# Replacements in a minibinder against a peptidase M41 domain-containing protein

The target is a peptidase M41 domain-containing protein from Limimaricola cinnabarinus.

Target sequence: MDLQHALDGLRPGGCAAHRERIAIHEAGHALAHHLLGITRPTAMRLTLGGGMVEVETLVETQTLAQLEARLQTLLAGRAAERMLLGDVSAGAGGGEGSDLAMATDTALRIETVFGLGGQGPLWIPGSAQHLTLDRSLAVRVRERLEAAETAAGHLLKPHLATLRRLAEKLWIEDEIEGEALERLLGEPAGLTP

Starting binder: RPRIIERRSSDGTRVTLRYDDGRAVVFLLDNRRRLRPVEPVEDIEDIRIVADFYGVDLADVLR

All structures and outcomes here are computed predictions, with no experimental measurement behind them.

## 1. I4->T and I5->V

With I4->T and I5->V in the binder's first strand, predicted binding is weaker than for the reference, meaning the best design so far, here the start. T4 keeps the backbone pairing with target T57 but loses isoleucine's contact with target V59, while V5 still lies against target E54 and E56. The lost hydrophobic contact is the likelier cause, though neither replacement is isolated.

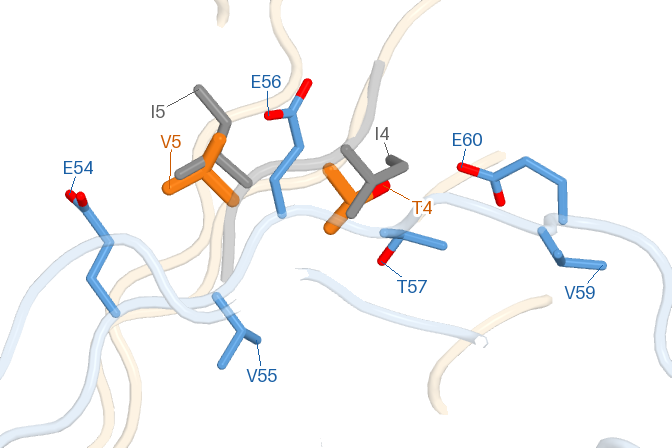
I4->T and I5->V near target E54, E56, T57 and V59, with old side chains gray, new ones orange and target residues blue. Throughout, dashed lines are the polar contacts of just the one model drawn; the discussion ignores those that don't recur across predictions.

## 2. S10->P

The loop replacement S10->P leaves predicted binding about the same. Proline meets target G94 where serine has no lasting partner, but this brings no clear benefit, and the reference stands.

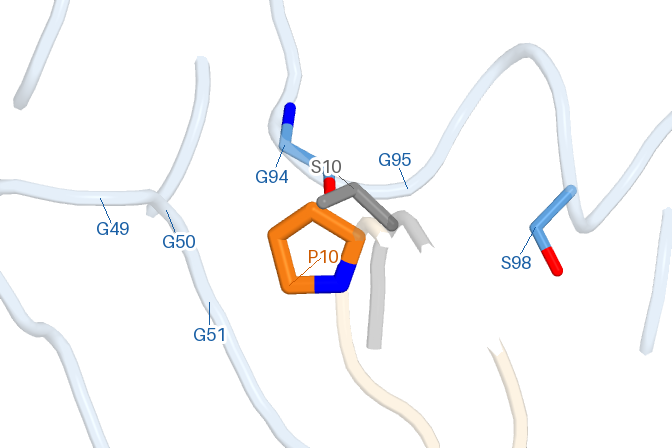
S10->P beside target G94 and G95.

## 3. I5->T, E6->Q and R18->K

Together, I5->T, E6->Q and R18->K underperform in silico. On the first strand, neutral Q6 gives up the salt bridge to target R70. Target E56 gains a hydrogen bond from T5 but loses its bridges to binder R3 and to position 18 on the second strand. Those charge pairs probably matter, and the reference retains them.

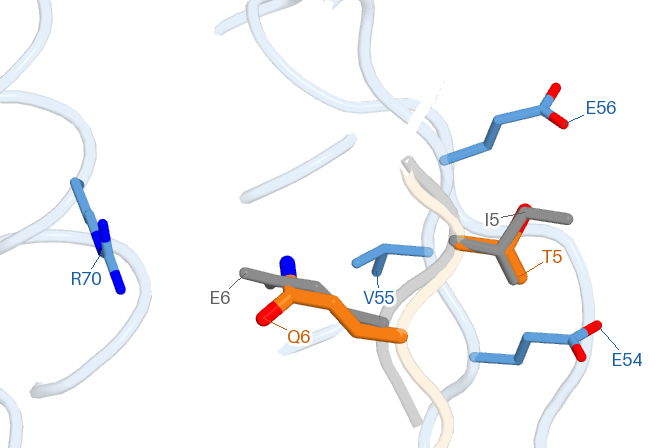
E6->Q and I5->T with target E54, V55, E56 and R70.

## 4. N31->P

The predicted effect of N31->P is positive, making this the new reference. The loop asparagine has no persistent contact, whereas proline rests against A101, M102 and D105 on a target helix. Its ring may both supply nonpolar surface and stiffen the loop. Elsewhere, binder R1 gains a salt bridge to target E60, while P2 lets go of target V59.

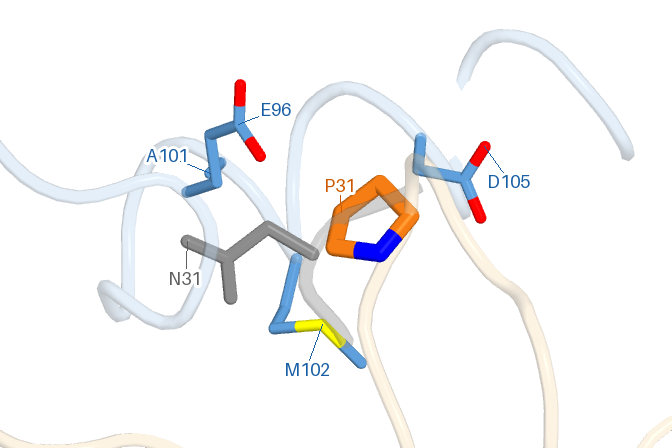
N31->P near target A101, M102 and D105, with the old binder superposed on the new pose.

## 5. R8->F and G55->L

A design carrying R8->F and G55->L is expected to be a much weaker binder and is dropped. In the reference, first-strand R8 forms a salt bridge with target D99 and touches target L74, and the loop backbone at G55 hydrogen-bonds to target R109. The variant cannot be placed reliably, so its contacts offer no explanation.

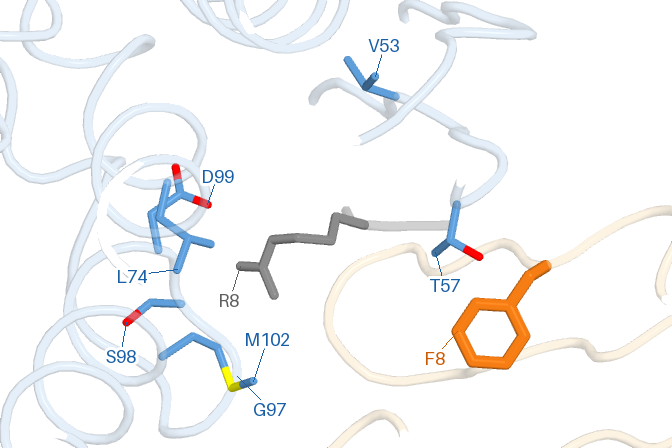
R8->F near target V53, L74 and D99, with the variant superposed on the earlier pose.

## 6. R8->F, R33->G and G55->L

The combination of R8->F, R33->G and G55->L outperforms the reference in silico, and all three carry forward. F8 keeps the backbone pairing with target V53 and trades the salt bridge for packing against target H33 and V55. L55 adds side-chain contacts with target Q62 and F114, which glycine cannot offer.

Yet only R33->G, in the fourth strand, separates this from trial 5, and neither residue there holds a steady contact. Glycine may provide room or backbone freedom that lets the new hydrophobic side chains settle.

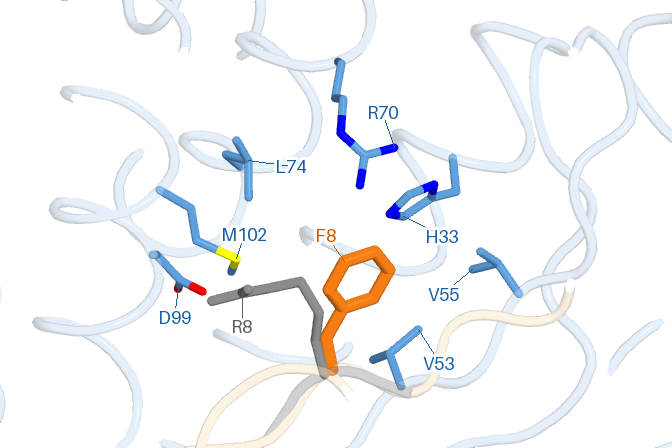
R8->F among target H33, V53, V55 and M102.

## 7. R1->G and S9->L

Predicted binding is far weaker with R1->G and S9->L, and neither is kept. Glycine cannot make terminal R1's salt bridge to target E60, and leucine adds bulk where first-strand S9 meets target M52. No dependable bound arrangement emerges, and this trial alone cannot divide the blame.

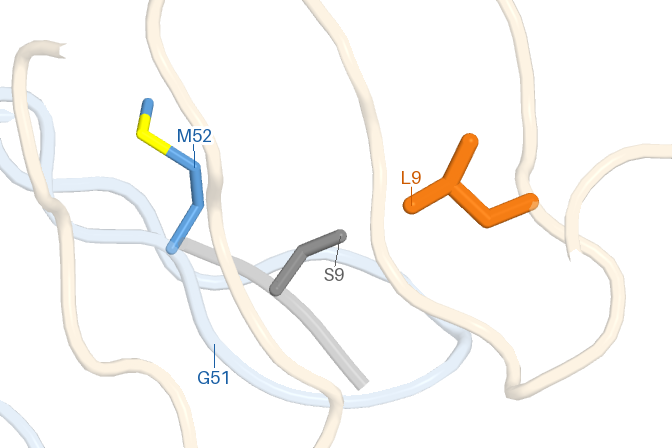
S9->L near target G51 and M52, overlaid on the earlier pose.

## 8. F8->L

F8->L makes essentially no difference in silico, so phenylalanine stays. Leucine reaches the same target residues, H33 and V55, and preserves the strand pairing with V53. The site appears to accept a sizeable hydrophobic side chain with or without a ring.

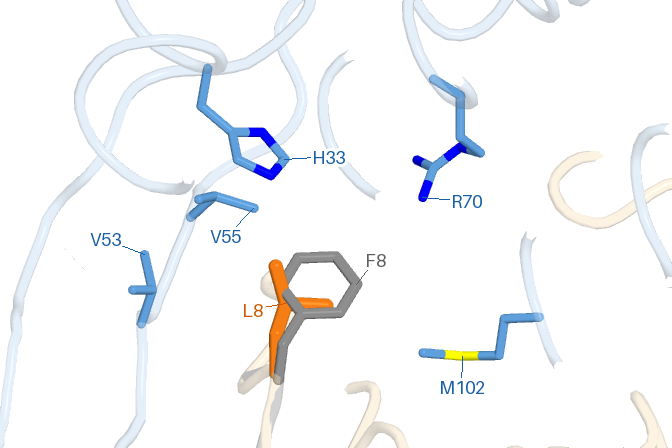
F8->L with target H33, V53 and V55.

## 9. R1->H, I4->T and Y54->Q

R1->H, I4->T and Y54->Q have a strongly negative predicted effect and are discarded. In the reference, R1 pairs with target E60, I4 lies against target T57 and E60, and the backbone of Y54, in the first helix, bonds to target R109. The variant's placement is uncertain. I4->T also appears in trial 1, which makes it a suspect without singling it out.

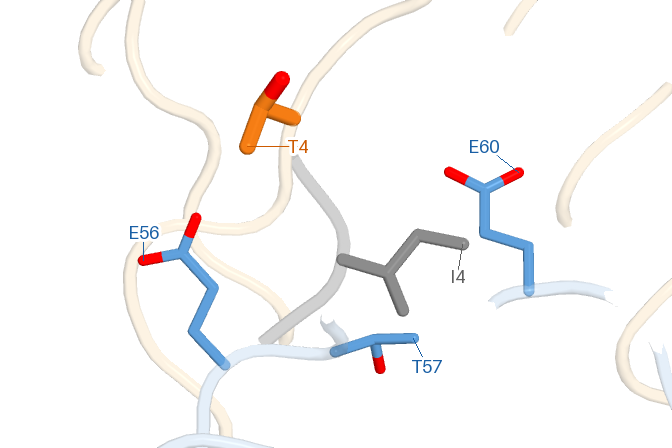
I4->T near target E56, T57 and E60, overlaid on the earlier pose.

## 10. F53->V

F53->V, in the first helix, underperforms in silico. Valine retains the contact with target E60 and the backbone hydrogen bond to target Q62, but no longer packs against target T57. The longer reach of phenylalanine seems useful, and it remains.

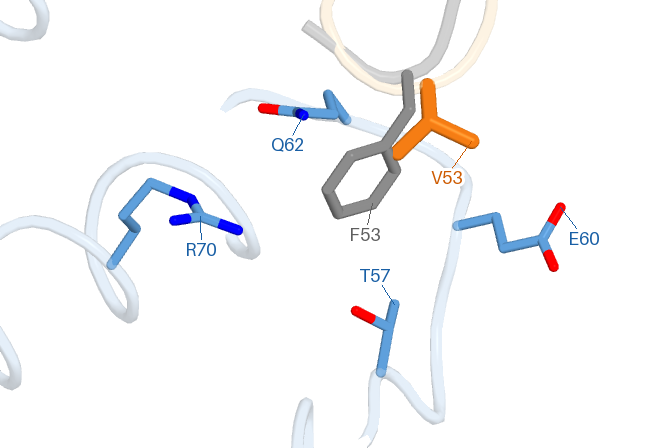
F53->V among target T57, E60, Q62 and R70.

## 11. S10->P and V56->I

With the loop replacements S10->P and V56->I, the design is expected to be a stronger binder and becomes the reference. P10 exchanges serine's hydrogen bond to the target G49 backbone for contact with target G95. Position 56 only grazes target R109 before and after, while binder P2 regains its pairing with target V59. Since S10->P alone is neutral in trial 2, the gain could come from I56, the pair, or the changed background.

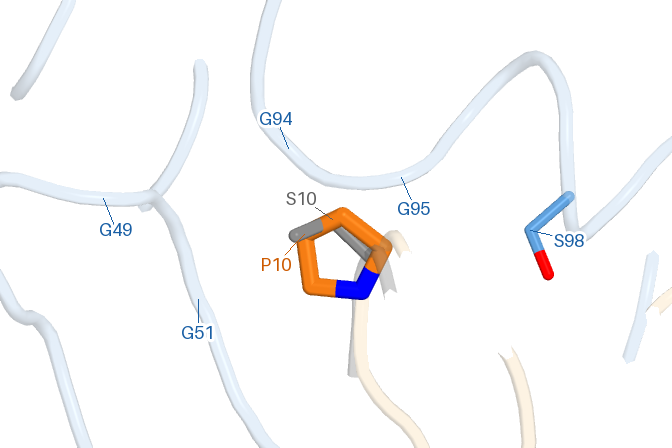
S10->P near target G49, G94 and G95.

## 12. R32->A

Predicted binding holds level with R32->A, which is not adopted. Either loop residue merely brushes target D105, so arginine's charge apparently contributes little.

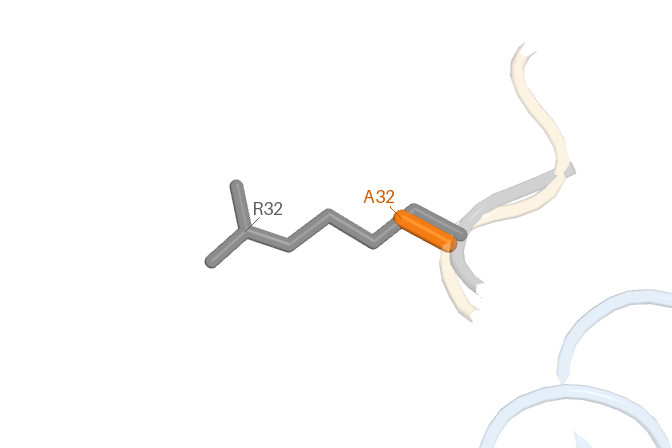
R32->A, with no target residue near enough to draw.

## 13. S9->L

On its own, S9->L underperforms severely in silico and is rejected. Serine makes only glancing contact with target G51 and S98, yet the leucine variant finds no convincing placement. There may be too little room for a bulky side chain here, which could also account for trial 7.

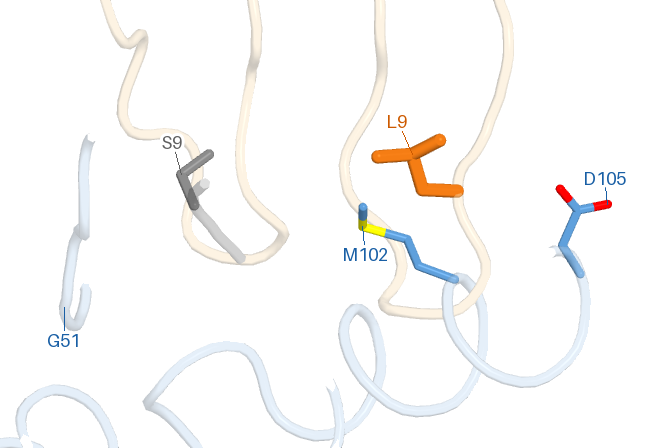
S9->L near target G51, M102 and D105, overlaid on the earlier pose.

## 14. D30->S

The predicted effect of D30->S is neutral, leaving the reference unchanged. Neither side chain at this third-strand position engages the target consistently.

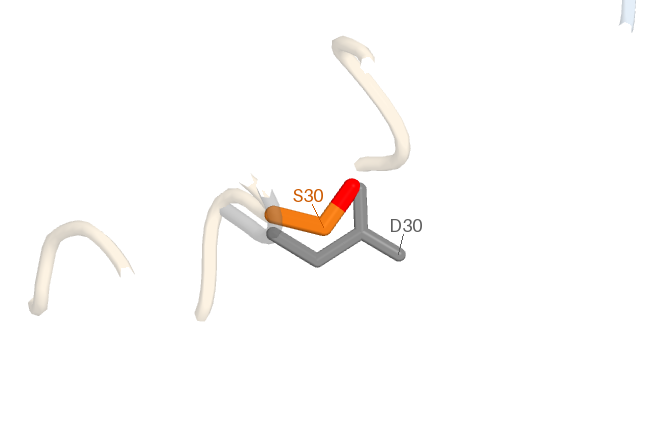
D30->S, with no target residue within drawing range.

## 15. S9->L, R34->E and L58->P

S9->L, R34->E and L58->P give much weaker predicted binding, and none is retained. The complex cannot be modelled with confidence. In the reference, R34 in the fourth strand and L58 in the second helix lack stable target contacts. Proline could disturb that helix, but S9->L alone already suffices for a large loss.

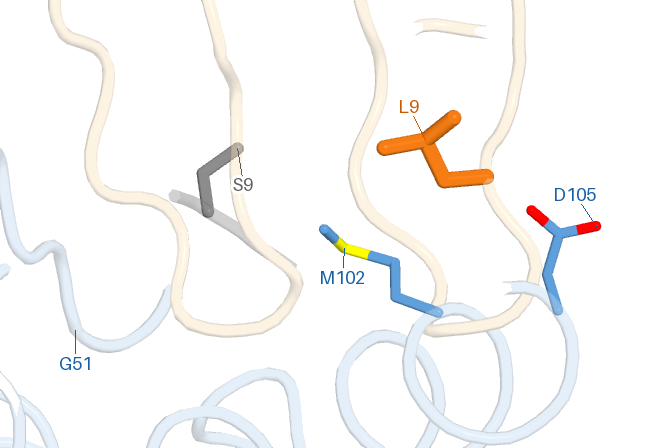
S9->L beside target G51, M102 and D105, with the variant set on the earlier pose.

## 16. Y54->F

Y54->F performs on a par with the reference in silico, so tyrosine stays. Y54 skims target R109, whereas F54 leans on target R70. Meanwhile binder F53 loses its own contact with R70 and its hydrogen bond to target Q62, so gains and losses may cancel.

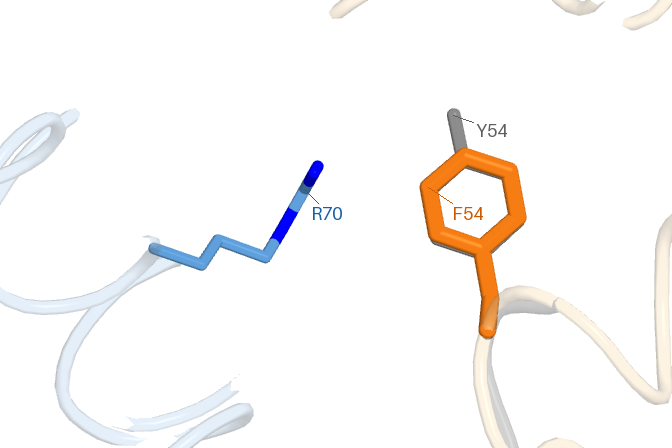
Y54->F beside target R70.

## 17. G33->T

G33->T is expected to make a weaker binder, and glycine is kept. In this reference, the G33 backbone hydrogen-bonds to target R109. Threonine loses that bond, and binder L55 stops packing against R109, though it gains target F114. As in trial 6, glycine's small size or flexibility may help this region fit.

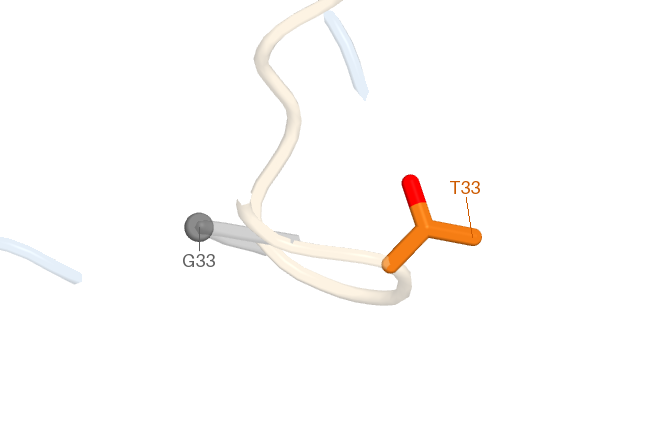
G33->T, with the old binder superposed on the new pose and no target residue near enough to draw.

## 18. P37->A and D46->E

For P37->A in the fourth strand and D46->E in the first helix, the predicted effect is negative, and the reference stands. Neither position has a steady target contact before or after, so direct contacts do not explain the loss. Binder P2 and R3 release target V59 and L58, suggesting an indirect shift.

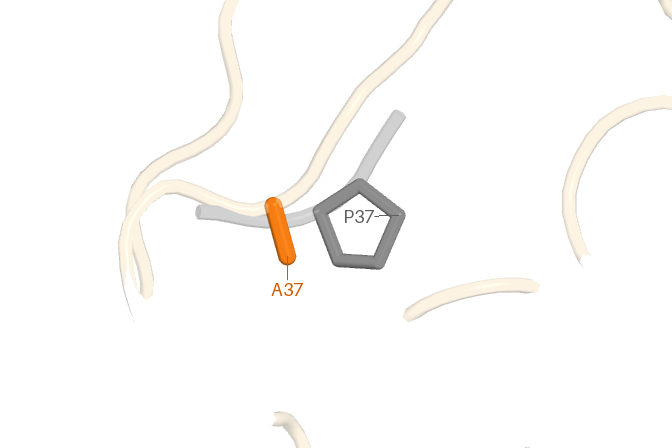
P37->A, with no target residue close enough to show.

## The final design and what the target favors

The best design overall comes from trial 11 and carries R8->F, S10->P, N31->P, R33->G, G55->L and V56->I. Its interface is modelled with confidence, and its predicted binding is far stronger than that of the start.

Final binder: RPRIIERFSPDGTRVTLRYDDGRAVVFLLDPRGRLRPVEPVEDIEDIRIVADFYLIDLADVLR

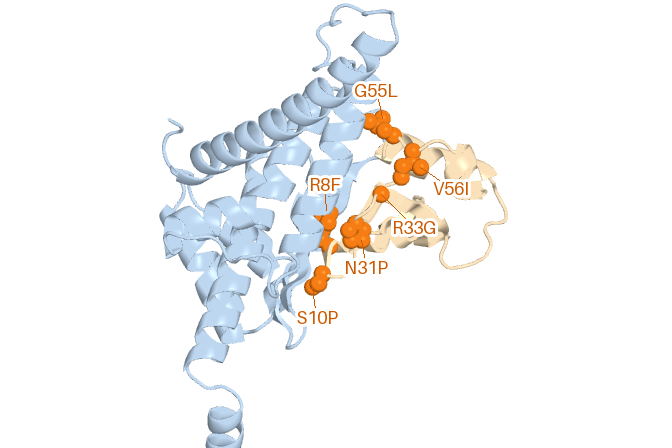
The final complex, with the target pale blue, the binder pale orange and side chains that differ from the start as orange spheres.

The predictions favor a binder whose backbone at positions 2, 4, 6 and 8 pairs with target V59, T57, V55 and V53. Complementary charges line this pairing, with binder R1, R3, E6 and R7 meeting target E60, E56, R70 and E54, respectively.

Hydrophobic side chains supply much of the rest. Binder I4 and I49 cover target V59, and phenylalanine or leucine at 8 fits against target H33 and V55. The large F53 spans target T57, Q62 and R70, while L55 reaches target L67, R109 and V113. Loop prolines at 10 and 31 sit against target G95 and S98.

F8 and L55 are favored in company with glycine at binder position 33, where arginine or threonine fares worse. The predictions argue most clearly against leucine at 9, and also against shrinking F53 to valine. Less certainly, since the evidence comes from combined replacements, they discourage threonine at 4 and removing the salt bridges along the paired strands.